Design review of a nanobody against a bacterial EthD domain-containing protein

Target, the EthD domain-containing protein: MIKRVSFLRRKEGMDREAFLAHWTGPHAAIVRQLPGLRGLRFGRVQSWTPEEAAWDGVGEVWFDSIEAAHEAFATEPYLAMLIADRKLFIGEAQSCFVEEQTVVPPPDGR

Starting nanobody: EVQLVESGGGLVQAGGSLRLSCVASGITLGGRMLAWYRQPPGNERDWVATILDSFTVYADSVKGRFTVSRDNAKNTLYLQMNSLEPEDTATYYCWDYEEDIWGQGTLVTVSS

Predicted starting complex, target first:
């Protein structure tokens, strides 16, 4: 199991609430359909240290492998839909893949 | 020159059905990514559904009740709304991802 973590900054001039609504609405609906998707979580950034480097959101998606993730994101029509949709709200993004090790389980199974 | 014109709105009782139409001119709808949005009275526009070719995605609040389709010969996008609830009361808009143009919308009122 691998997790892709994405840090997102909204487009210049975009209202933060509009960014978050689009991200968790129409964008999430497309991502939810990706083949091989095992999990999807959106985090609304509440604070950042150092503050000048702040991002607006943190997205997390789970797949069986990095290869499975690359294949999923390259699958049509999701590739075309995501390319078009990202232009509406994303100004900057950075991503990485992480292999997780749970040391203390999160509360409530979240 | 590009226009999207919504129609088919009206007054309907809860549990009823309506089919909305969005007729395009100045563009050909085939192959385009399109969406339905709605604006409840006094509120912001909310996303309803998006379609590309035969693939559709829906907001959770309408999934299973609403269906998007298109007729390329008529250059028309449809929204079939079933099991309507008072919370579905809104002005409905179709929207094209590429042109970023809205029509005047069509009002749907669902009474209890």
């Amino acid at each position: 199991m691998i997790k892709r973590v994405s840090f997102l900054r909204r487009k210049e001039g975009m209202d933060r609430e509009a960014f978050l609504a689009h991200w968790t609405g129409p964008h999430a609906a497309i991502v939810r359909q990706l083949p091989g998707l095992r999990g999807l979580r959106f985090g609304r950034v509440q604070s950042w240290t150092p503050e000048e480097a702040a991002w607006d959101g943190v997205g997390e998606v789970w797949f069986d492998s990095i290869e499975a993730a690359h294949e999923a994101f390259a699958t049509e029509p999701y590739l075309a839909m995501l390319i078009a949709d990202r232009k509406l709200f994303i100004g900057e993004a950075q991503s990485c893949f992480v292999e997780e090790q749970t040391v203390v389980p999160p509360p409530d199974g979240r | 020159e590009v226009q999207l014109v919504e129609s088919g709105g009206g007054l309907v009782q809860a549990g009823g059905s309506l089919r909305l139409s969005c007729v395009a001119s100045g563009i050909t709808l085939g192959g385009r990514m399109l969406a339905w949005y709605r604006q409840p009275p006094g509120n912001e526009r909310d996303w309803v559904a998006t379609i590309l070719d035969s693939f559709t995605v829906y907001a959770d609040s309408v999934k299973g009740r609403f269906t998007v389709s298109r007729d390329n010969a008529k250059n028309t996008l449809y929204l079939q709304m079933n099991s309507l609830e008072p919370e579905d009361t809104a002005t409905y808009y179709c929207w094209d991802y590429e042109e970023d143009i809205w029509g005047q919308g069509t009002l749907v009122t669902v009474s209890s």

The site lay on helices of the target, across one stretch from H22 to Q33 and another from P77 to L88. Residues are numbered sequentially along each chain, not by an antibody scheme. All structures and all changes in binding described here were computed, and none was measured.

In the starting model, the binder's framework residue W47 rested on target G25, P26 and A29, and V57 in CDR2 lay against target A29, I30 and Q33. Binder D60 formed a salt bridge with target R32, with the like charge of binder K63 nearby. On the other stretch, M33 in CDR1 and L52 in CDR2 met target M81, and F55 in CDR2 met target P77. From CDR3, W95 and Y97 leaned on target L88, and Y97 also contacted and hydrogen-bonded to target D85. Each step made one or more substitutions in the best design so far and was compared with that design.

The first step was V57L, which lengthened the CDR2 side chain lying against target A29, I30 and Q33. It was predicted to be severely damaging, and the starting design was kept. The variant had no reliable placement on the target, so its contacts could not be read. Leucine is as hydrophobic as valine but longer and branched farther from the backbone, which suggests that shape mattered here as well as hydrophobicity.

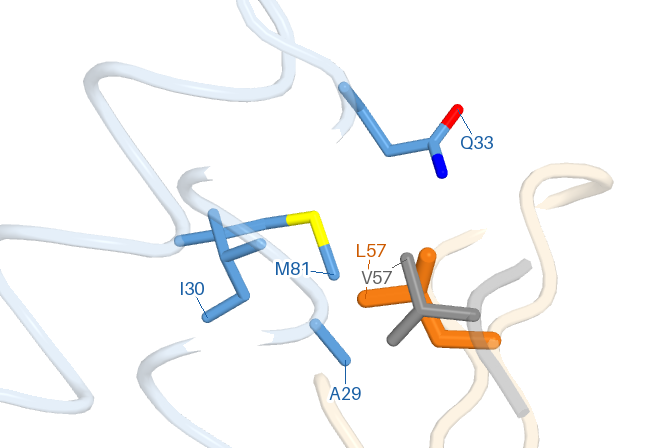
V57L is shown beside target A29, I30, Q33 and M81, with the old side chain in gray, the new one in orange and the target's residues in blue. Each close-up shows one of several predicted models, with close polar atoms joined by dashes; a bond that most other predictions lack is treated as absent in the text.

Next came V57L+Y97F. This paired the same change beside target A29, I30 and Q33 with removal of the hydroxyl from Y97, the CDR3 residue that hydrogen-bonded to target D85 and touched L88. The prediction was again of heavy damage, with no dependable model of the complex. Phenylalanine cannot make that hydrogen bond, but V57L had done great harm alone, so the cost of Y97F remained unknown.

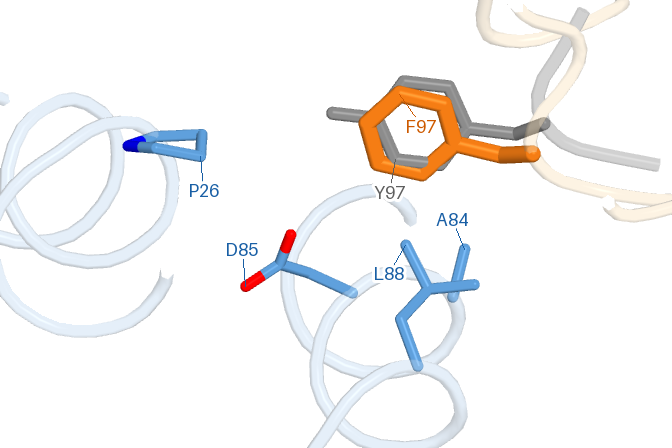
Y97F is shown with target P26, A84, D85 and L88.

L52V shortened a CDR2 side chain that rested on target M81. This substitution was predicted to be highly damaging, and the binder's position became uncertain. Valine may have been too short to cover the methionine, or its branching next to the backbone may have suited the loop poorly.

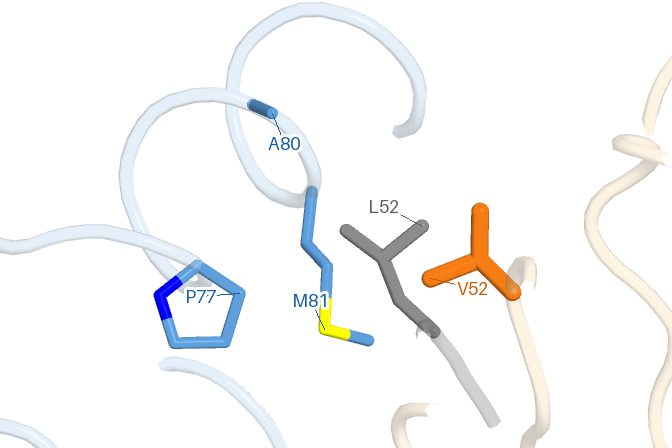
L52V is shown with target P77, A80 and M81.

M33Q+Y58L changed the CDR1 methionine that lay on target M81 and a CDR2 tyrosine that only grazed target A29. The pair was predicted to be damaging, though less so than the earlier steps, and was dropped. Q33 of the binder still lay on M81, L58 still grazed A29, and binder Y97 gained a contact with target A84. These contacts did not explain the decline. A polar amide may be a poorer partner for M81 than methionine, but the two substitutions could not be separated.

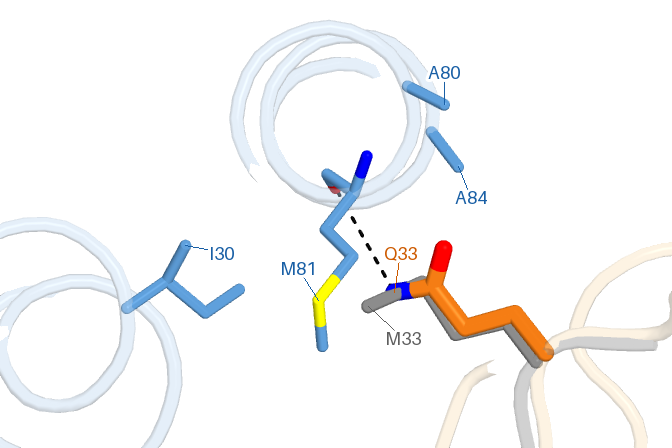
M33Q is shown with target I30, A80, M81 and A84.

T50R put a long, positively charged side chain in place of a CDR2 threonine that made only marginal contact with target M81. Severe damage was predicted, and no credible arrangement of the complex emerged. A residue that hardly reaches the target can still sit in a confined space, and arginine may have found neither room nor a partner for its charge.

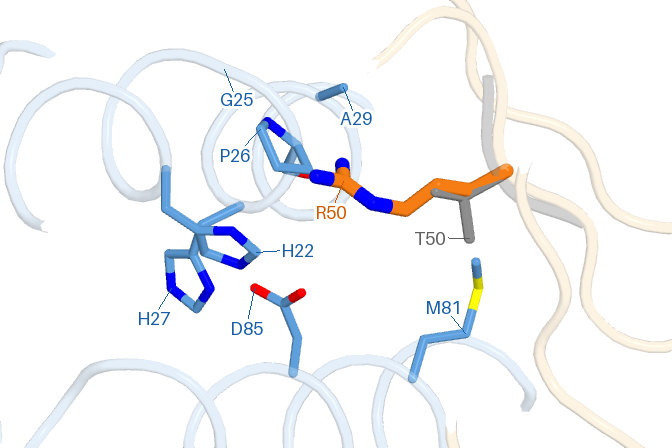
T50R is laid onto the earlier design's pose, with target residues including H22, P26, A29, M81 and D85.

Y97I replaced the tyrosine that touched target D85 and L88 with a branched aliphatic residue. On its own, this was predicted to be very damaging, and the binder could not be placed with confidence. Isoleucine has neither the flat ring nor the hydroxyl, and either loss could have mattered at a position between an acidic and a hydrophobic target residue.

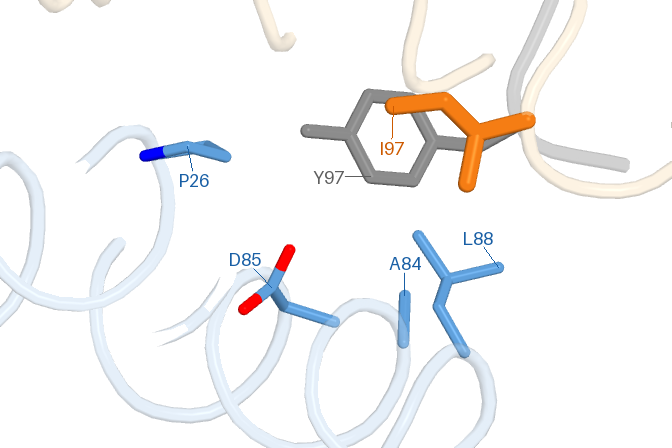
Y97I is shown with target P26, A84, D85 and L88.

L52Q+W95I altered the CDR2 leucine on target M81 and the CDR3 tryptophan on target L88. Together they were predicted to be strongly damaging, leaving no trustworthy contacts to inspect. One made a hydrophobic contact polar and the other removed a broad aromatic surface. Either could plausibly have accounted for the result.

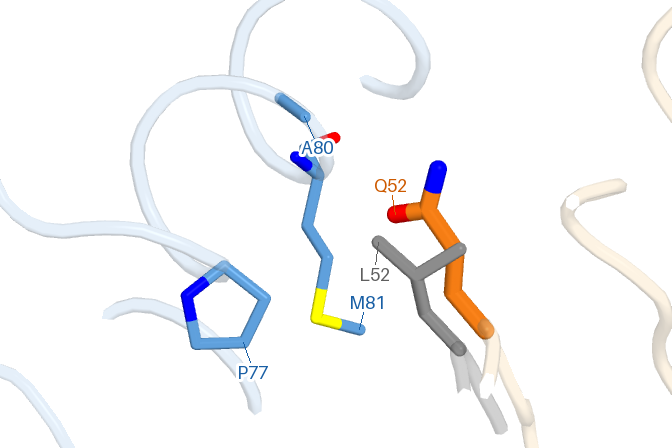
L52Q is shown with target P77, A80 and M81.

F55W+Y97I enlarged the CDR2 ring that sat on target P77 and again removed the tyrosine beside target D85 and L88. The combination was predicted to be deeply damaging and gave no settled binding geometry. Since Y97I alone had done the same, the step said little about tryptophan at position 55.

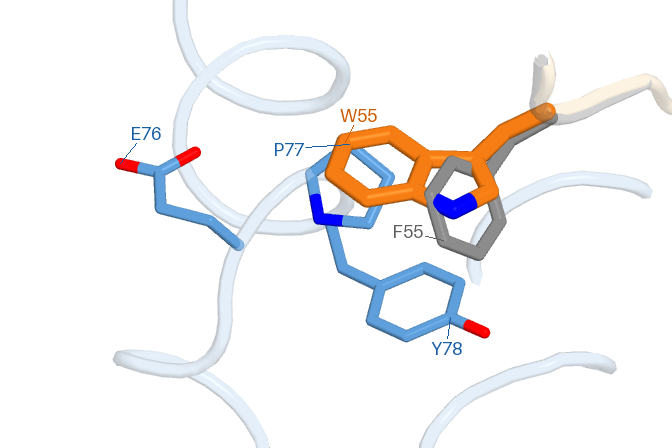
F55W is laid onto the earlier design's pose, with target E76, P77 and Y78.

Y97H offered a smaller, polar ring in place of the tyrosine that contacted target D85 and L88. It too was predicted to be severely damaging, with the complex left poorly defined, and the starting design remained the best so far. Histidine is aromatic and can donate a hydrogen bond, but it is shorter and less hydrophobic than tyrosine. Taken with Y97I, this suggested that the position needed tyrosine's particular size and shape.

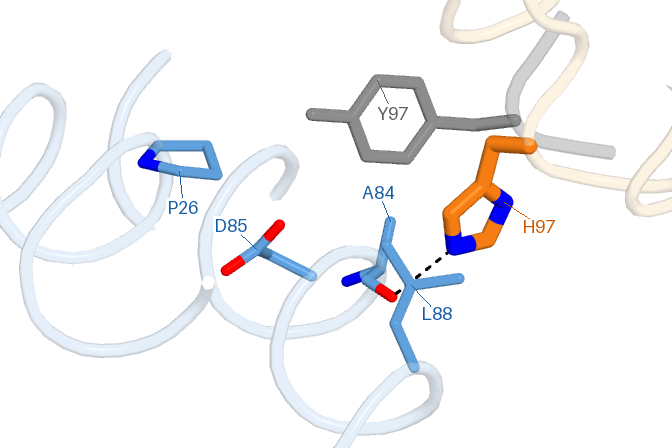
Y97H is shown with target P26, A84, D85 and L88.

E98S exchanged a CDR3 glutamate that had no consistent contact with the target for a small, neutral residue. The change was predicted to be advantageous, and this variant became the best design so far. S98 made no consistent contact either, and the neighbouring Y97 no longer packed against target D85, so the contacts did not account for the gain. Removing a negative charge from a loop that faced the acidic D85 may have helped, as may a change in the loop's preferred shape.

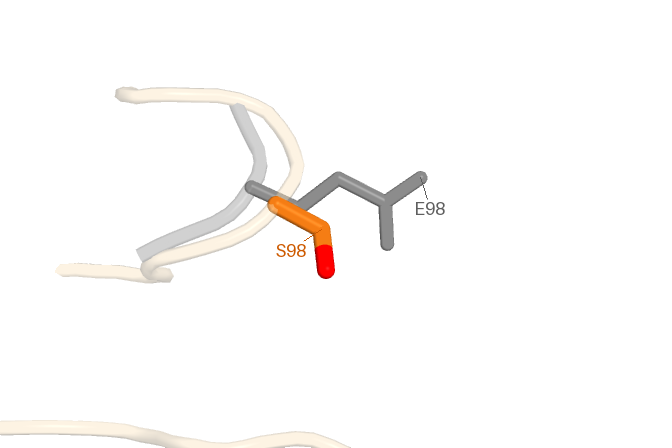
E98S is shown with no target residue close enough to be drawn.

On the design carrying E98S, V57F introduced an aromatic ring where valine now touched target A29 and I30. The predicted effect was very damaging, the binder had no convincing placement, and V57 was retained. Both leucine and phenylalanine had now fared badly here. The simplest inference was that this spot lay too close to the target helix to accept a side chain larger than valine.

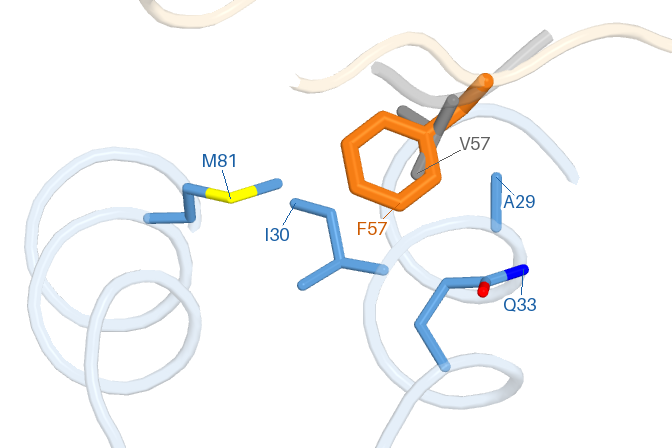
V57F is shown with target A29, I30, Q33 and M81.

I51Q+F55L made two changes in CDR2. I51 had no lasting contact with the target, while F55 in the best design so far lay against target Q33, P77, Y78 and M81. The pair was predicted to be advantageous and was carried forward along with E98S. Q51 likewise stayed clear of the target. L55 kept P77, Y78 and M81 but lost target Q33, and binder L52 gained contacts with target P77 and A80. A smaller residue at 55 may have let the loop settle closer to the helix, although Q51 could also have reshaped the loop, and neither could take the credit alone.

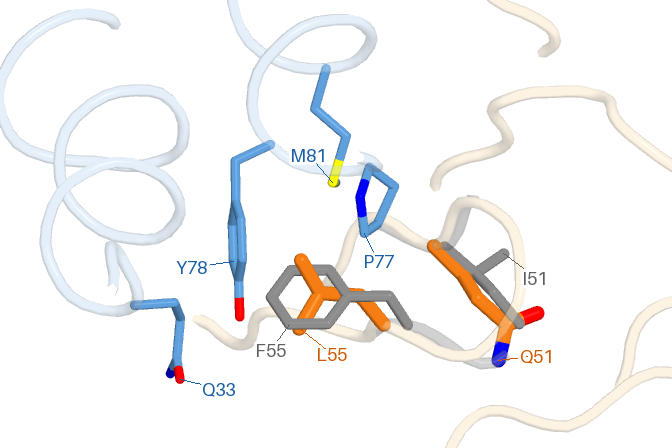
F55L and I51Q are shown with target Q33, P77, Y78 and M81.

T50V swapped a hydroxyl for a methyl group in the threonine that just brushed target M81. The modelling predicted severe damage and produced no reliable complex, so T50 stayed. Valine is almost the same size as threonine, so crowding could not explain both this result and T50R. The hydroxyl may have made a polar interaction that supported the binder's own structure or the interface, though the contacts with the target did not show one.

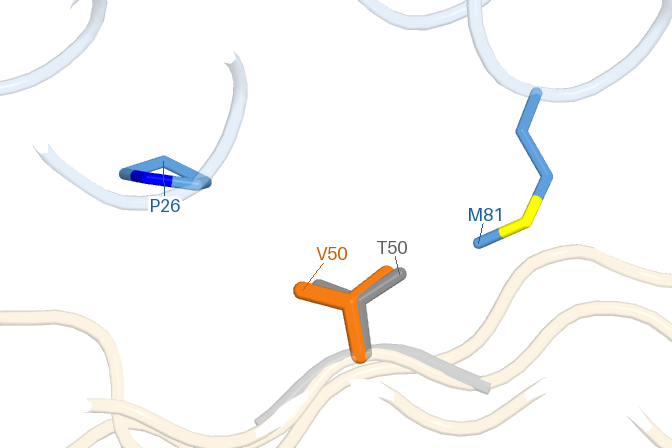
T50V is laid onto the earlier design's pose, with target P26 and M81.

L55Y+Y97F put an aromatic ring where leucine met target P77, Y78 and M81, and took the hydroxyl from Y97, which by then packed only on target L88. This was predicted to be highly damaging and was set aside, as the binder's position was again unresolved. Tyrosine may have been too bulky at 55, or the hydroxyl at 97 may still have mattered. Neither substitution was tested alone.

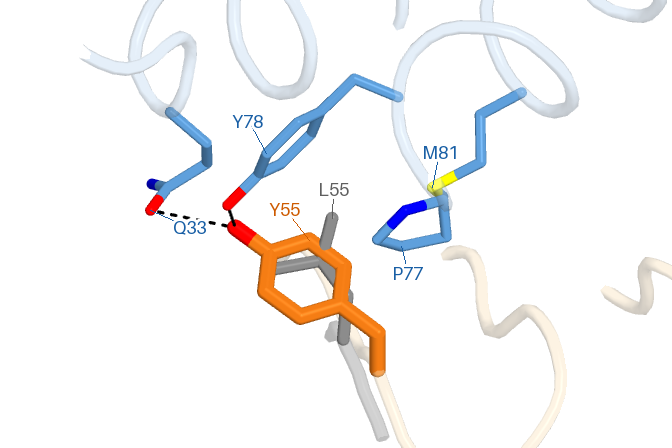
L55Y is shown with target Q33, P77, Y78 and M81.

L55V shortened the side chain resting on target P77, Y78 and M81. It was predicted to be advantageous, and the variant took over as the best design so far. V55 touched the same target residues, so no new contact explained the improvement. Valine may have covered this largely hydrophobic patch with less crowding and less flexibility to lose on binding. Because the substitution was made alone, it gave the clearest evidence for a compact residue here.

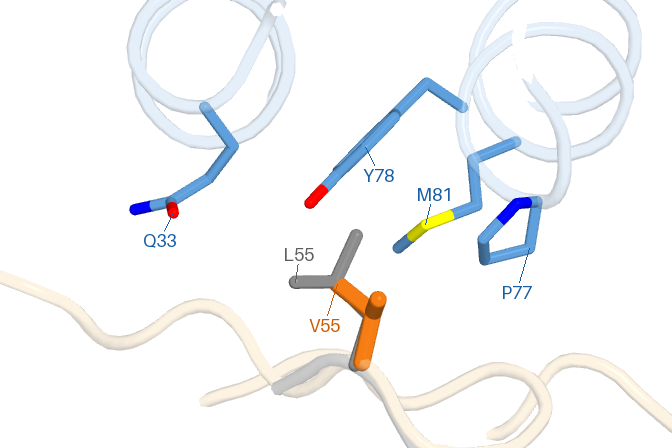
L55V is shown with target Q33, P77, Y78 and M81.

M33D placed a short, negatively charged residue where the CDR1 methionine lay on target M81. The outcome was predicted to be severely damaging, with no dependable model of the complex, and M33 was kept. Aspartate probably lost the hydrophobic contact and brought a charge against a nonpolar surface. The milder decline with M33Q+Y58L fitted this reading, since glutamine is neutral and closer to methionine in length.

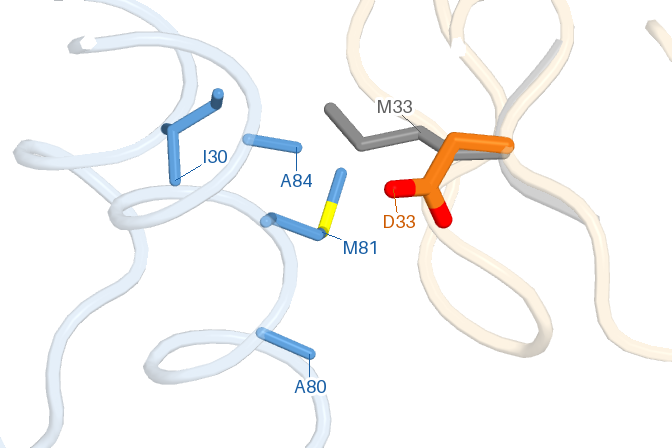
M33D is laid onto the earlier design's pose, with target I30, A80, M81 and A84.

The best design overall carried I51Q, F55V and E98S, with position 55 having passed through leucine. It was predicted to be a large improvement on the start, and its interface was modelled with confidence. In that model binder D53 also touched target P77, and the starting hydrogen bond between binder Y97 and target D85 was absent.

Final nanobody: EVQLVESGGGLVQAGGSLRLSCVASGITLGGRMLAWYRQPPGNERDWVATQLDSVTVYADSVKGRFTVSRDNAKNTLYLQMNSLEPEDTATYYCWDYSEDIWGQGTLVTVSS

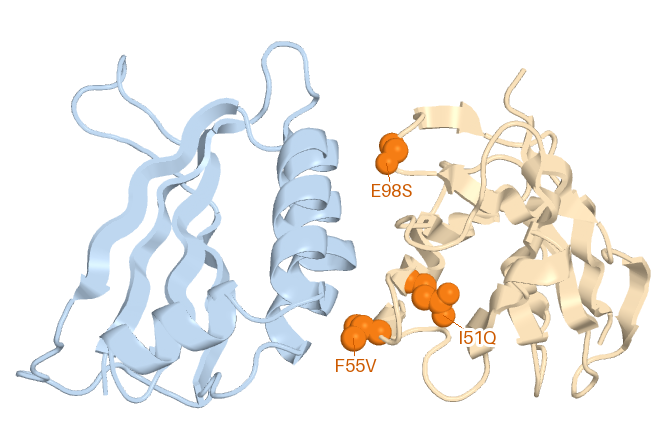
The whole final complex is shown with the target in pale blue, the binder in pale orange and the side chains that differ from the start as orange spheres.

For this target, the predictions favor closely fitted hydrophobic side chains against the two helical stretches. Target M81 and its neighbours P77, Y78 and A80 were best covered by methionine at binder position 33, leucine at 52 and a compact valine at 55. The surface around target A29, I30 and Q33 favored valine at 57, and target L88 was met by W95 and Y97, with tyrosine preferred over isoleucine or histidine at 97. Binder W47 on target G25, P26 and A29 and the salt bridge from binder D60 to target R32 were present in both the starting and final models, but neither was tested by substitution.

Away from the main contacts, the predictions favor keeping threonine at binder position 50 and using serine over glutamate at 98, while Q51 is supported only as part of a pair. They argue against enlarging 57, shortening 52 to valine, and putting a charge at 33 or 50 next to target M81. They also argue against assuming that a similar residue is a safe one, since V57L, L52V and T50V were each predicted to be severely damaging.